The binder covers a mixed surface on a minor tail protein: a helix bearing tryptophans and a methionine, neighbouring strands and loops, and a run of positively charged residues near the start of the chain. Everything said here about structure and binding comes from computation, not measurement.

Target sequence: MTDNTRDVPFKKRDPLYQGIHHNIPWCIYQAPLNGVLNGYARIPHGHTIDVDQLEVHGGITYGGGESSGWIGFDTAHAGDLWDIDELRDRVGVHISEHGYWWHAQELSMRSGASWERTWTVDALKAEVFRLCDQIAAATDAKAGA

Starting design, a 67-residue minibinder: MPSAAEQRIFRWARILNRIAFEIEENGGKKSPEVMEEIAALLNEIDEEPNPEYRRAMLELLRKVLAA

Co-folded model of the target and the binder:
Amino acid sequence: MTDNTRDVPFKKRDPLYQGIHHNIPWCIYQAPLNGVLNGYARIPHGHTIDVDQLEVHGGITYGGGESSGWIGFDTAHAGDLWDIDELRDRVGVHISEHGYWWHAQELSMRSGASWERTWTVDALKAEVFRLCDQIAAATDAKAGA
Amino acid sequence: MPSAAEQRIFRWARILNRIAFEIEENGGKKSPEVMEEIAALLNEIDEEPNPEYRRAMLELLRKVLAA
Repeated sequence: MTDNTRDVPFKKRDPLYQGIHHNIPWCIYQAPLNGVLNGYARIPHGHTIDVDQLEVHGGITYGGGESSGWIGFDTAHAGDLWDIDELRDRVGVHISEHGYWWHAQELSMRSGASWERTWTVDALKAEVFRLCDQIAAATDAKAGA
Repeated sequence: MPSAAEQRIFRWARILNRIAFEIEENGGKKSPEVMEEIAALLNEIDEEPNPEYRRAMLELLRKVLAA
């Protein structure tokens, strides 16, 4: 059931996971083209944050500059790898032909370098929570000034 | 280390994924802003020297445009 008053970045699609961490709403969506998962968190009402000050995987890619509202990051950078079978079978999401092609590109590039990431839902949640903690700290610091 | 070409296709795909989210949220409509982004992205992809990457990204862009 779609609810237009829901506190989510996309009203036409349901998140796979959602919650609140240190009073910051967050969610995880499947990306529509390559089928891997993205993380999002919401800046508290009445605040803005310079997203360049946030440290999250690959930088903020949803939102930019001085942002308010929902911001987010993706796991589709070079060196990011998801287990397609886990996504399809455990998470229960559809993987398109483009998603399989994308997975093949990530596999072909793997070299064992320290900057490469292997993603799980738990790893993504941890990164989302780290983003939430930074948002909470940034809005608390402004409030305490 | 990803090559410059590899970095370009990852960047283009991330932009296209964001655009796909926006189109879906907008009921399938492509706003003037989205169409400007698609046109700019097309210009970048058209100049990609790697022909396999150029073809794959053009095909993906066409799917987004046709949605």

Every swap is in the binder, and each variant is compared with the baseline, the best design so far.

## Positions 21, 25 and 27

What does F21R+E25D+G27Y do to the first helix and the loop after it? Predicted affinity decreases sharply, and no reliable pose emerges. In the baseline, F21 nestles among target F10, R13, Y29, A31 and P32, E25 hydrogen-bonds to the backbone of target K11 and K12, and G27 grazes K12. Arginine probably suits that largely nonpolar patch poorly, but the swaps cannot be judged separately.

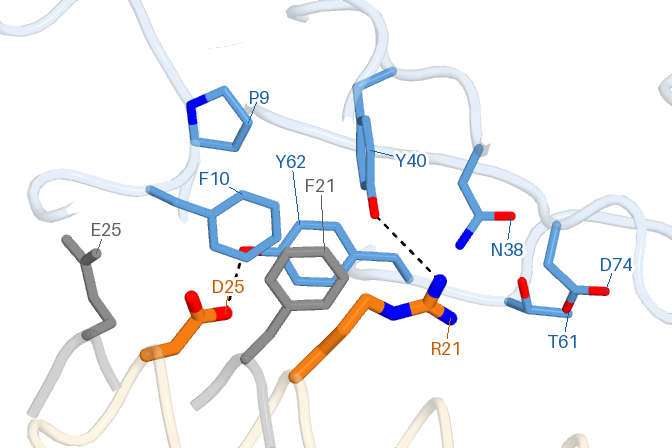
F21R+E25D near target F10, Y40 and Y62, with old side chains gray, new ones orange and target residues blue. Dashes in these pictures mark polar contacts in a single prediction; the text goes by what most predictions agree on, which may be fewer bonds.

## Serine at 24

How does E24S fare in the first helix? It is predicted to bind worse, with no dependable pose. E24 forms a salt bridge with target R13, which a short, neutral serine cannot reproduce.

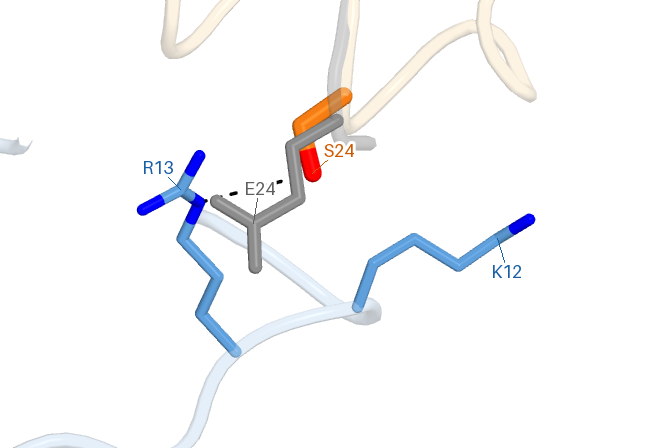
E24S beside target K12 and R13.

## Aspartate at 24

What about E24D, which keeps the charge? This is also a poorer predicted binder, and its placement is uncertain. Aspartate is one carbon shorter, which suggests that pairing with target R13 takes reach as well as charge.

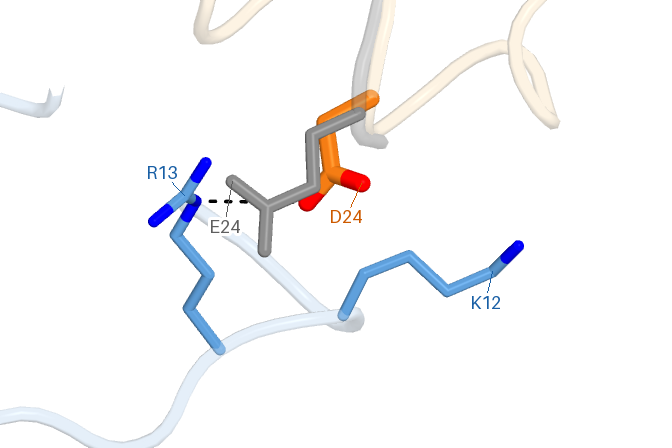
E24D with target K12 and R13.

## Tryptophan at 17

What happens with N17W, midway along the first helix? The variant is predicted to bind far worse and has no convincing pose. N17 rests against target L33 and hydrogen-bonds to its backbone. A bulky indole probably cannot fit where that small polar group sits.

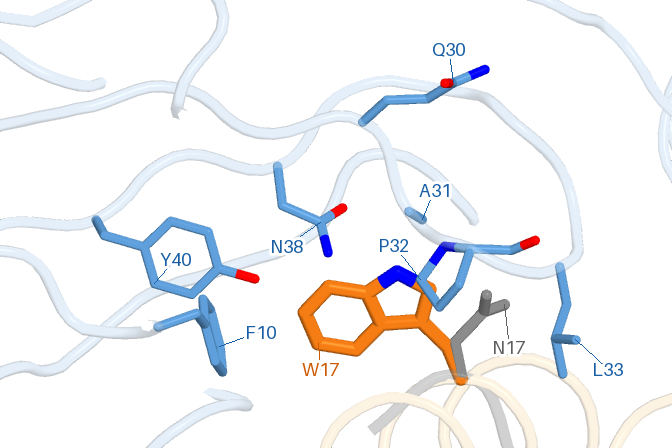
N17W, laid onto the earlier design's pose, near target A31, P32 and L33.

## Valine at 9

Does I9V, the removal of a single carbon, matter? Predicted affinity decreases, and the model cannot settle on a pose. I9 lies against target W102. Valine may cover that ring less well, and it is also less favorable in a helix.

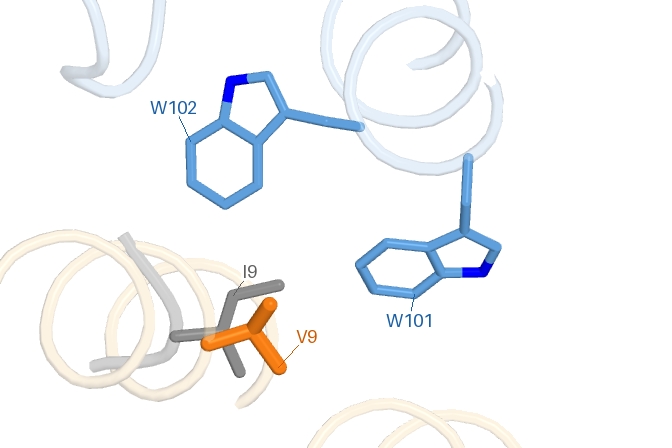
I9V near target W101 and W102.

## Positions 14, 53 and 56

Where does R14E+Y53D+A56L lead, spanning the first and third helices? To a much poorer predicted binder, without a trustworthy pose. Baseline R14 contacts target D74, A76 and H77, hydrogen-bonding to the histidine, while Y53 brushes target Q105 and A56 meets target W101. Glutamate near D74 could be repelled, although either other swap may contribute.

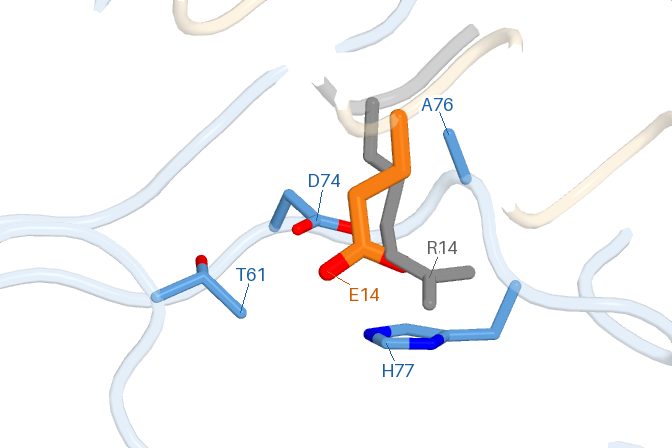
R14E near target D74, A76 and H77.

## Positions 17 and 21

And N17Q+F21P, a helical turn apart? Predicted affinity decreases steeply, leaving the pose unresolved. Glutamine lengthens the side chain that bonds to target L33, while proline removes the ring lying against target F10 and Y29 and tends to break helices. Their separate effects are unknown.

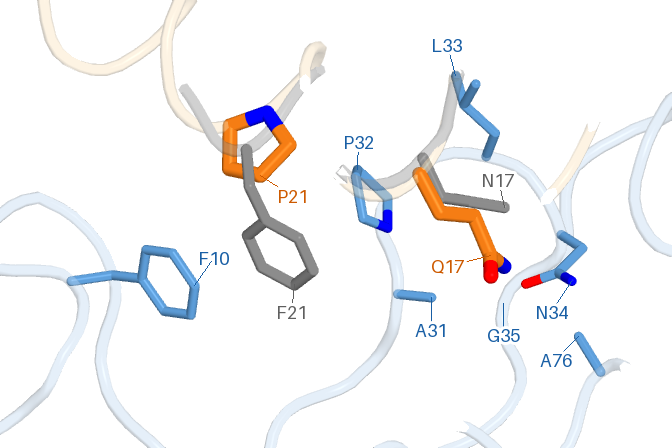
N17Q+F21P, laid onto the earlier design's pose, near target F10, P32 and L33.

## Aspartate at 17

What follows from N17D? The variant is predicted to bind better and becomes the baseline. D17 keeps asparagine's contacts with target L33 and adds hydrogen bonds to the backbone and side chain of target N34. A compact carboxylate seems well suited to accepting bonds from this loop, enough to outweigh the lost contacts of binder I9 with target W102 and binder F21 with target R13.

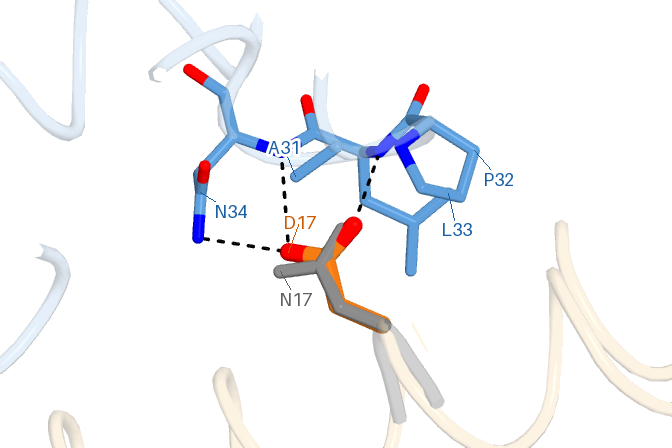
N17D at target A31, P32, L33 and N34.

## Isoleucine at 20

How does a larger side chain fare in A20I? Predicted affinity is essentially unchanged, so the swap is not kept. A20 touches target P32 and L33, whereas I20 touches only P32. Binder R14 gains a salt bridge with target D74, but binder V64 loses L33, so gains and losses may cancel.

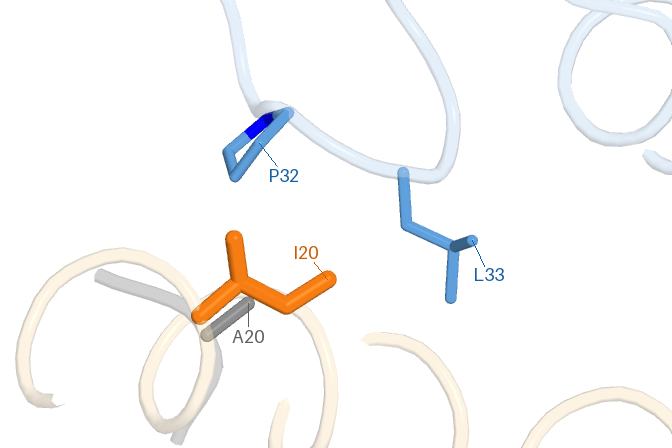
A20I beside target P32 and L33.

## Positions 7 and 10

What comes of Q7E+F10Y, early in the first helix? Predicted affinity increases greatly, and both swaps enter the baseline. Binder Y10 keeps phenylalanine's contacts with target H77, A78, W102, E106 and M109, adds A76, and hydrogen-bonds to the backbone of D80. Nearby, binder R14 gains a bond to the A76 backbone. E7 only skims target A78, where Q7 had no lasting contact. The tyrosine hydroxyl is an appealing explanation, but neither swap is tested alone.

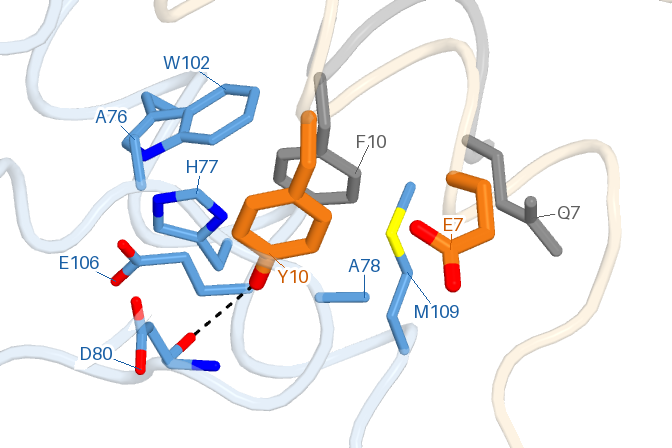
Q7E+F10Y with target H77, A78, D80, W102 and M109.

## Positions 1, 64 and 67

What about M1G+V64A+A67M, at the ends of the chain? This is a better predicted binder, and all three swaps carry forward. M67 reaches target P32, which A67 does not steadily touch, while A64 largely gives up valine's contact with target L33. Position 1 grazes target W115 either way. Methionine against proline may add useful nonpolar packing, though the credit cannot be divided.

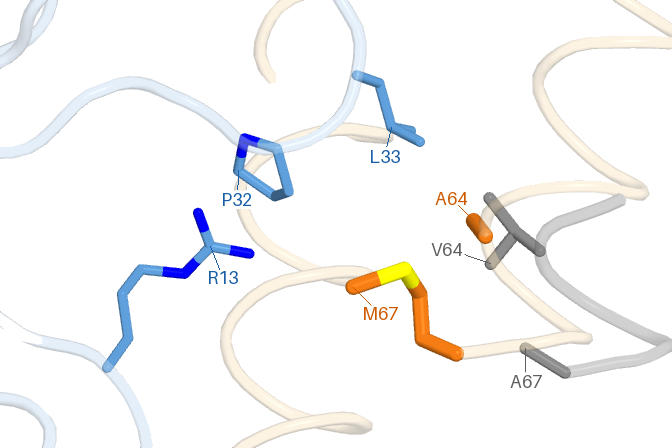
V64A+A67M near target R13, P32 and L33, with the old binder laid onto the new pose.

## Isoleucine at 52

What does E52I do in the third helix? The variant is predicted to bind worse. In the current baseline, E52 hydrogen-bonds to target W101, whereas isoleucine makes no sustained contact. Binder Y53 and M57 also leave W101, suggesting that the polar bond helps seat this helix.

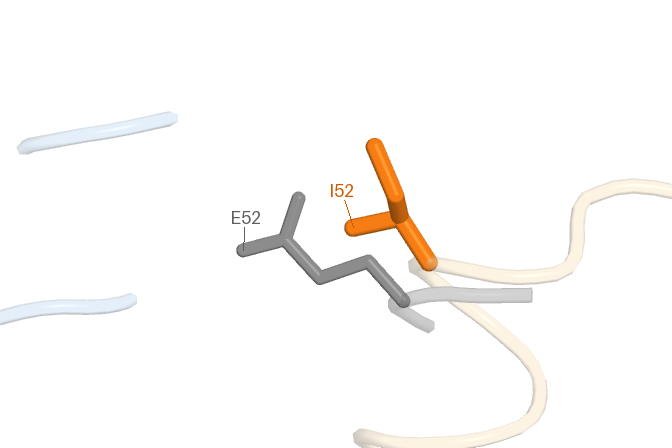
E52I, with the old binder laid onto the new pose and no target residue close enough to draw.

## Positions 6, 52 and 63

Does the picture change with E6Q+E52I+K63E? Predicted affinity again decreases. Q6 touches target M109 as E6 does, and E63 gains contact with target H98, but I52 cannot bond to target W101. Binder Y10 trades its bond to the target D80 backbone for one to E106. The result fits that of E52I alone, leaving the other swaps' roles unclear.

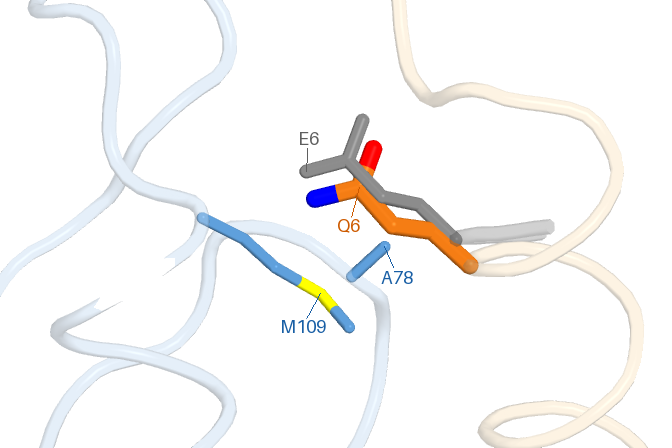
E6Q near target A78 and M109.

## Positions 7 and 24

How does E7L+E24N fare, toward opposite ends of the first helix? It is predicted to bind much worse. N24 replaces the salt bridge to target R13 with a hydrogen bond, while L7, like E7, hardly meets target A78. Binder Y10 and R14 lose their bonds to the target backbone. Losing E24 fits the earlier variants there, but L7 may share responsibility.

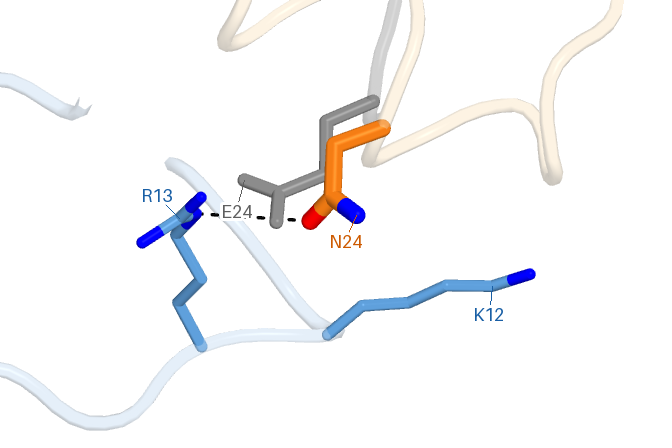
E24N beside target K12 and R13.

## Glycine at 59

What is the effect of E59G in the third helix? Predicted affinity stays about level, and the baseline stands. Neither residue keeps contact with the target, which probably explains the tolerance.

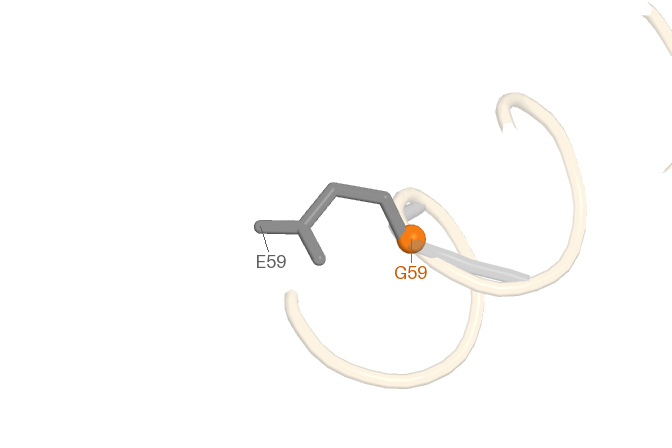
E59G, with no target residue near enough to be shown.

## Arginine at 25

What happens when E25R reverses a charge? The result is a far poorer predicted binder. E25 lies against target F10 and K11 and bonds to the backbone of K11 and K12, whereas R25 bonds to target Y62 instead. Binder contacts with target Y29 and W101 are lost too. Arginine cannot accept bonds from backbone NH groups, and the lysines probably repel it.

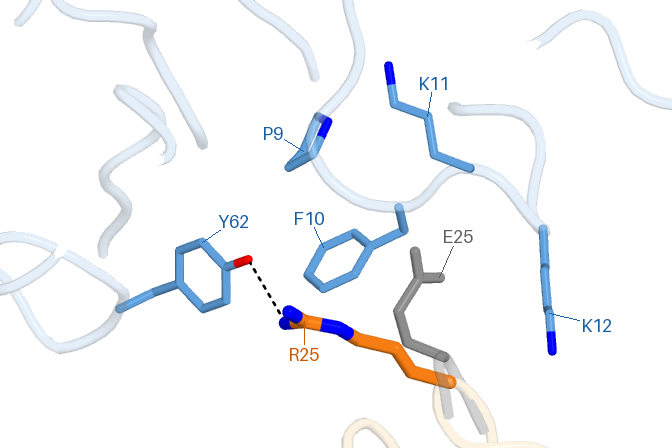
E25R near target F10, K11, K12 and Y62.

## Positions 6, 9 and 63

Where does E6Q+I9A+K63E lead? Predicted affinity decreases. Q6 and A9 both lose contact with target M109, although A9 still touches target W102. E63 gains hydrogen bonds to target S96 and H98, while binder E52 loses its bond to target W101. Shrinking position 9 echoes I9V, but this variant does not isolate it.

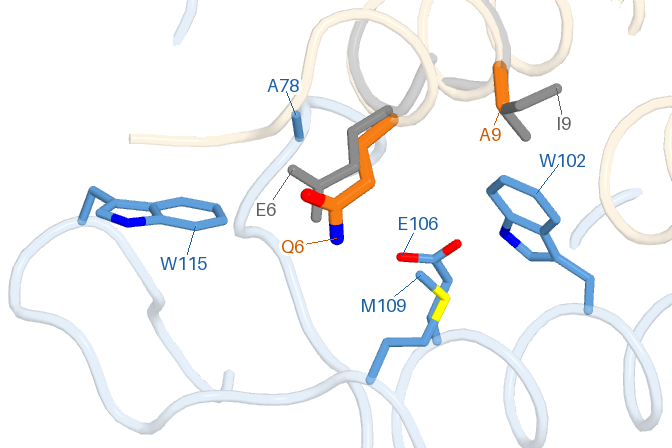
E6Q+I9A near target W102, E106, M109 and W115.

## What this target wants

The best design carries M1G+Q7E+F10Y+N17D+V64A+A67M. It is predicted to bind far better than the start, with a confidently modelled interface.

Final sequence: GPSAAEERIYRWARILDRIAFEIEENGGKKSPEVMEEIAALLNEIDEEPNPEYRRAMLELLRKALAM

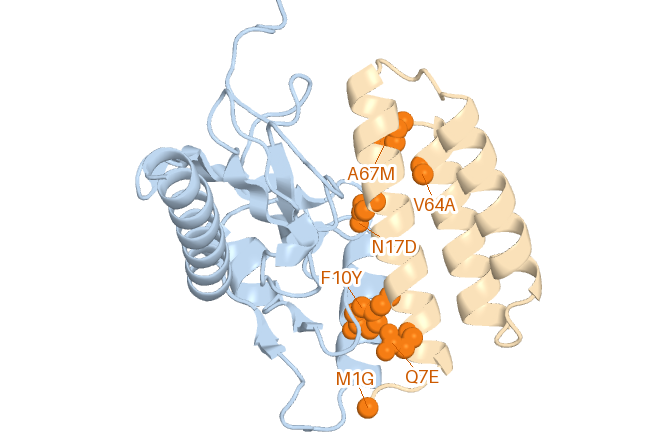
The final complex, with the target pale blue, the binder pale orange and side chains that differ from the start as orange spheres.

The predictions favor a first helix that combines nonpolar packing with well-placed polar groups. Binder I9 and Y10 cover target W102 and M109, with the tyrosine also bonding to the D80 backbone. Binder R14 engages target A76 and H77, the small, acidic D17 bonds to target L33 and N34, and the aromatic F21 sits among target F10, Y29, A31 and P32. Glutamates at 24 and 25 meet target R13 and the K11 and K12 backbone.

In the third helix, the predictions favor a hydrogen-bond acceptor at 52 for target W101, backed by packing from binder Y53, A56 and M57, with L60 against target L33 and H98. Beyond it, binder M67 covers target P32. The support for Y10, R14, F21 and M67 comes only from contacts and combined swaps.

Positions 20 and 59 tolerate the swaps tried. The predictions argue against a smaller residue at 9, bulk at 17, a shorter or neutral side chain at 24, a positive charge at 25 and a nonpolar residue at 52.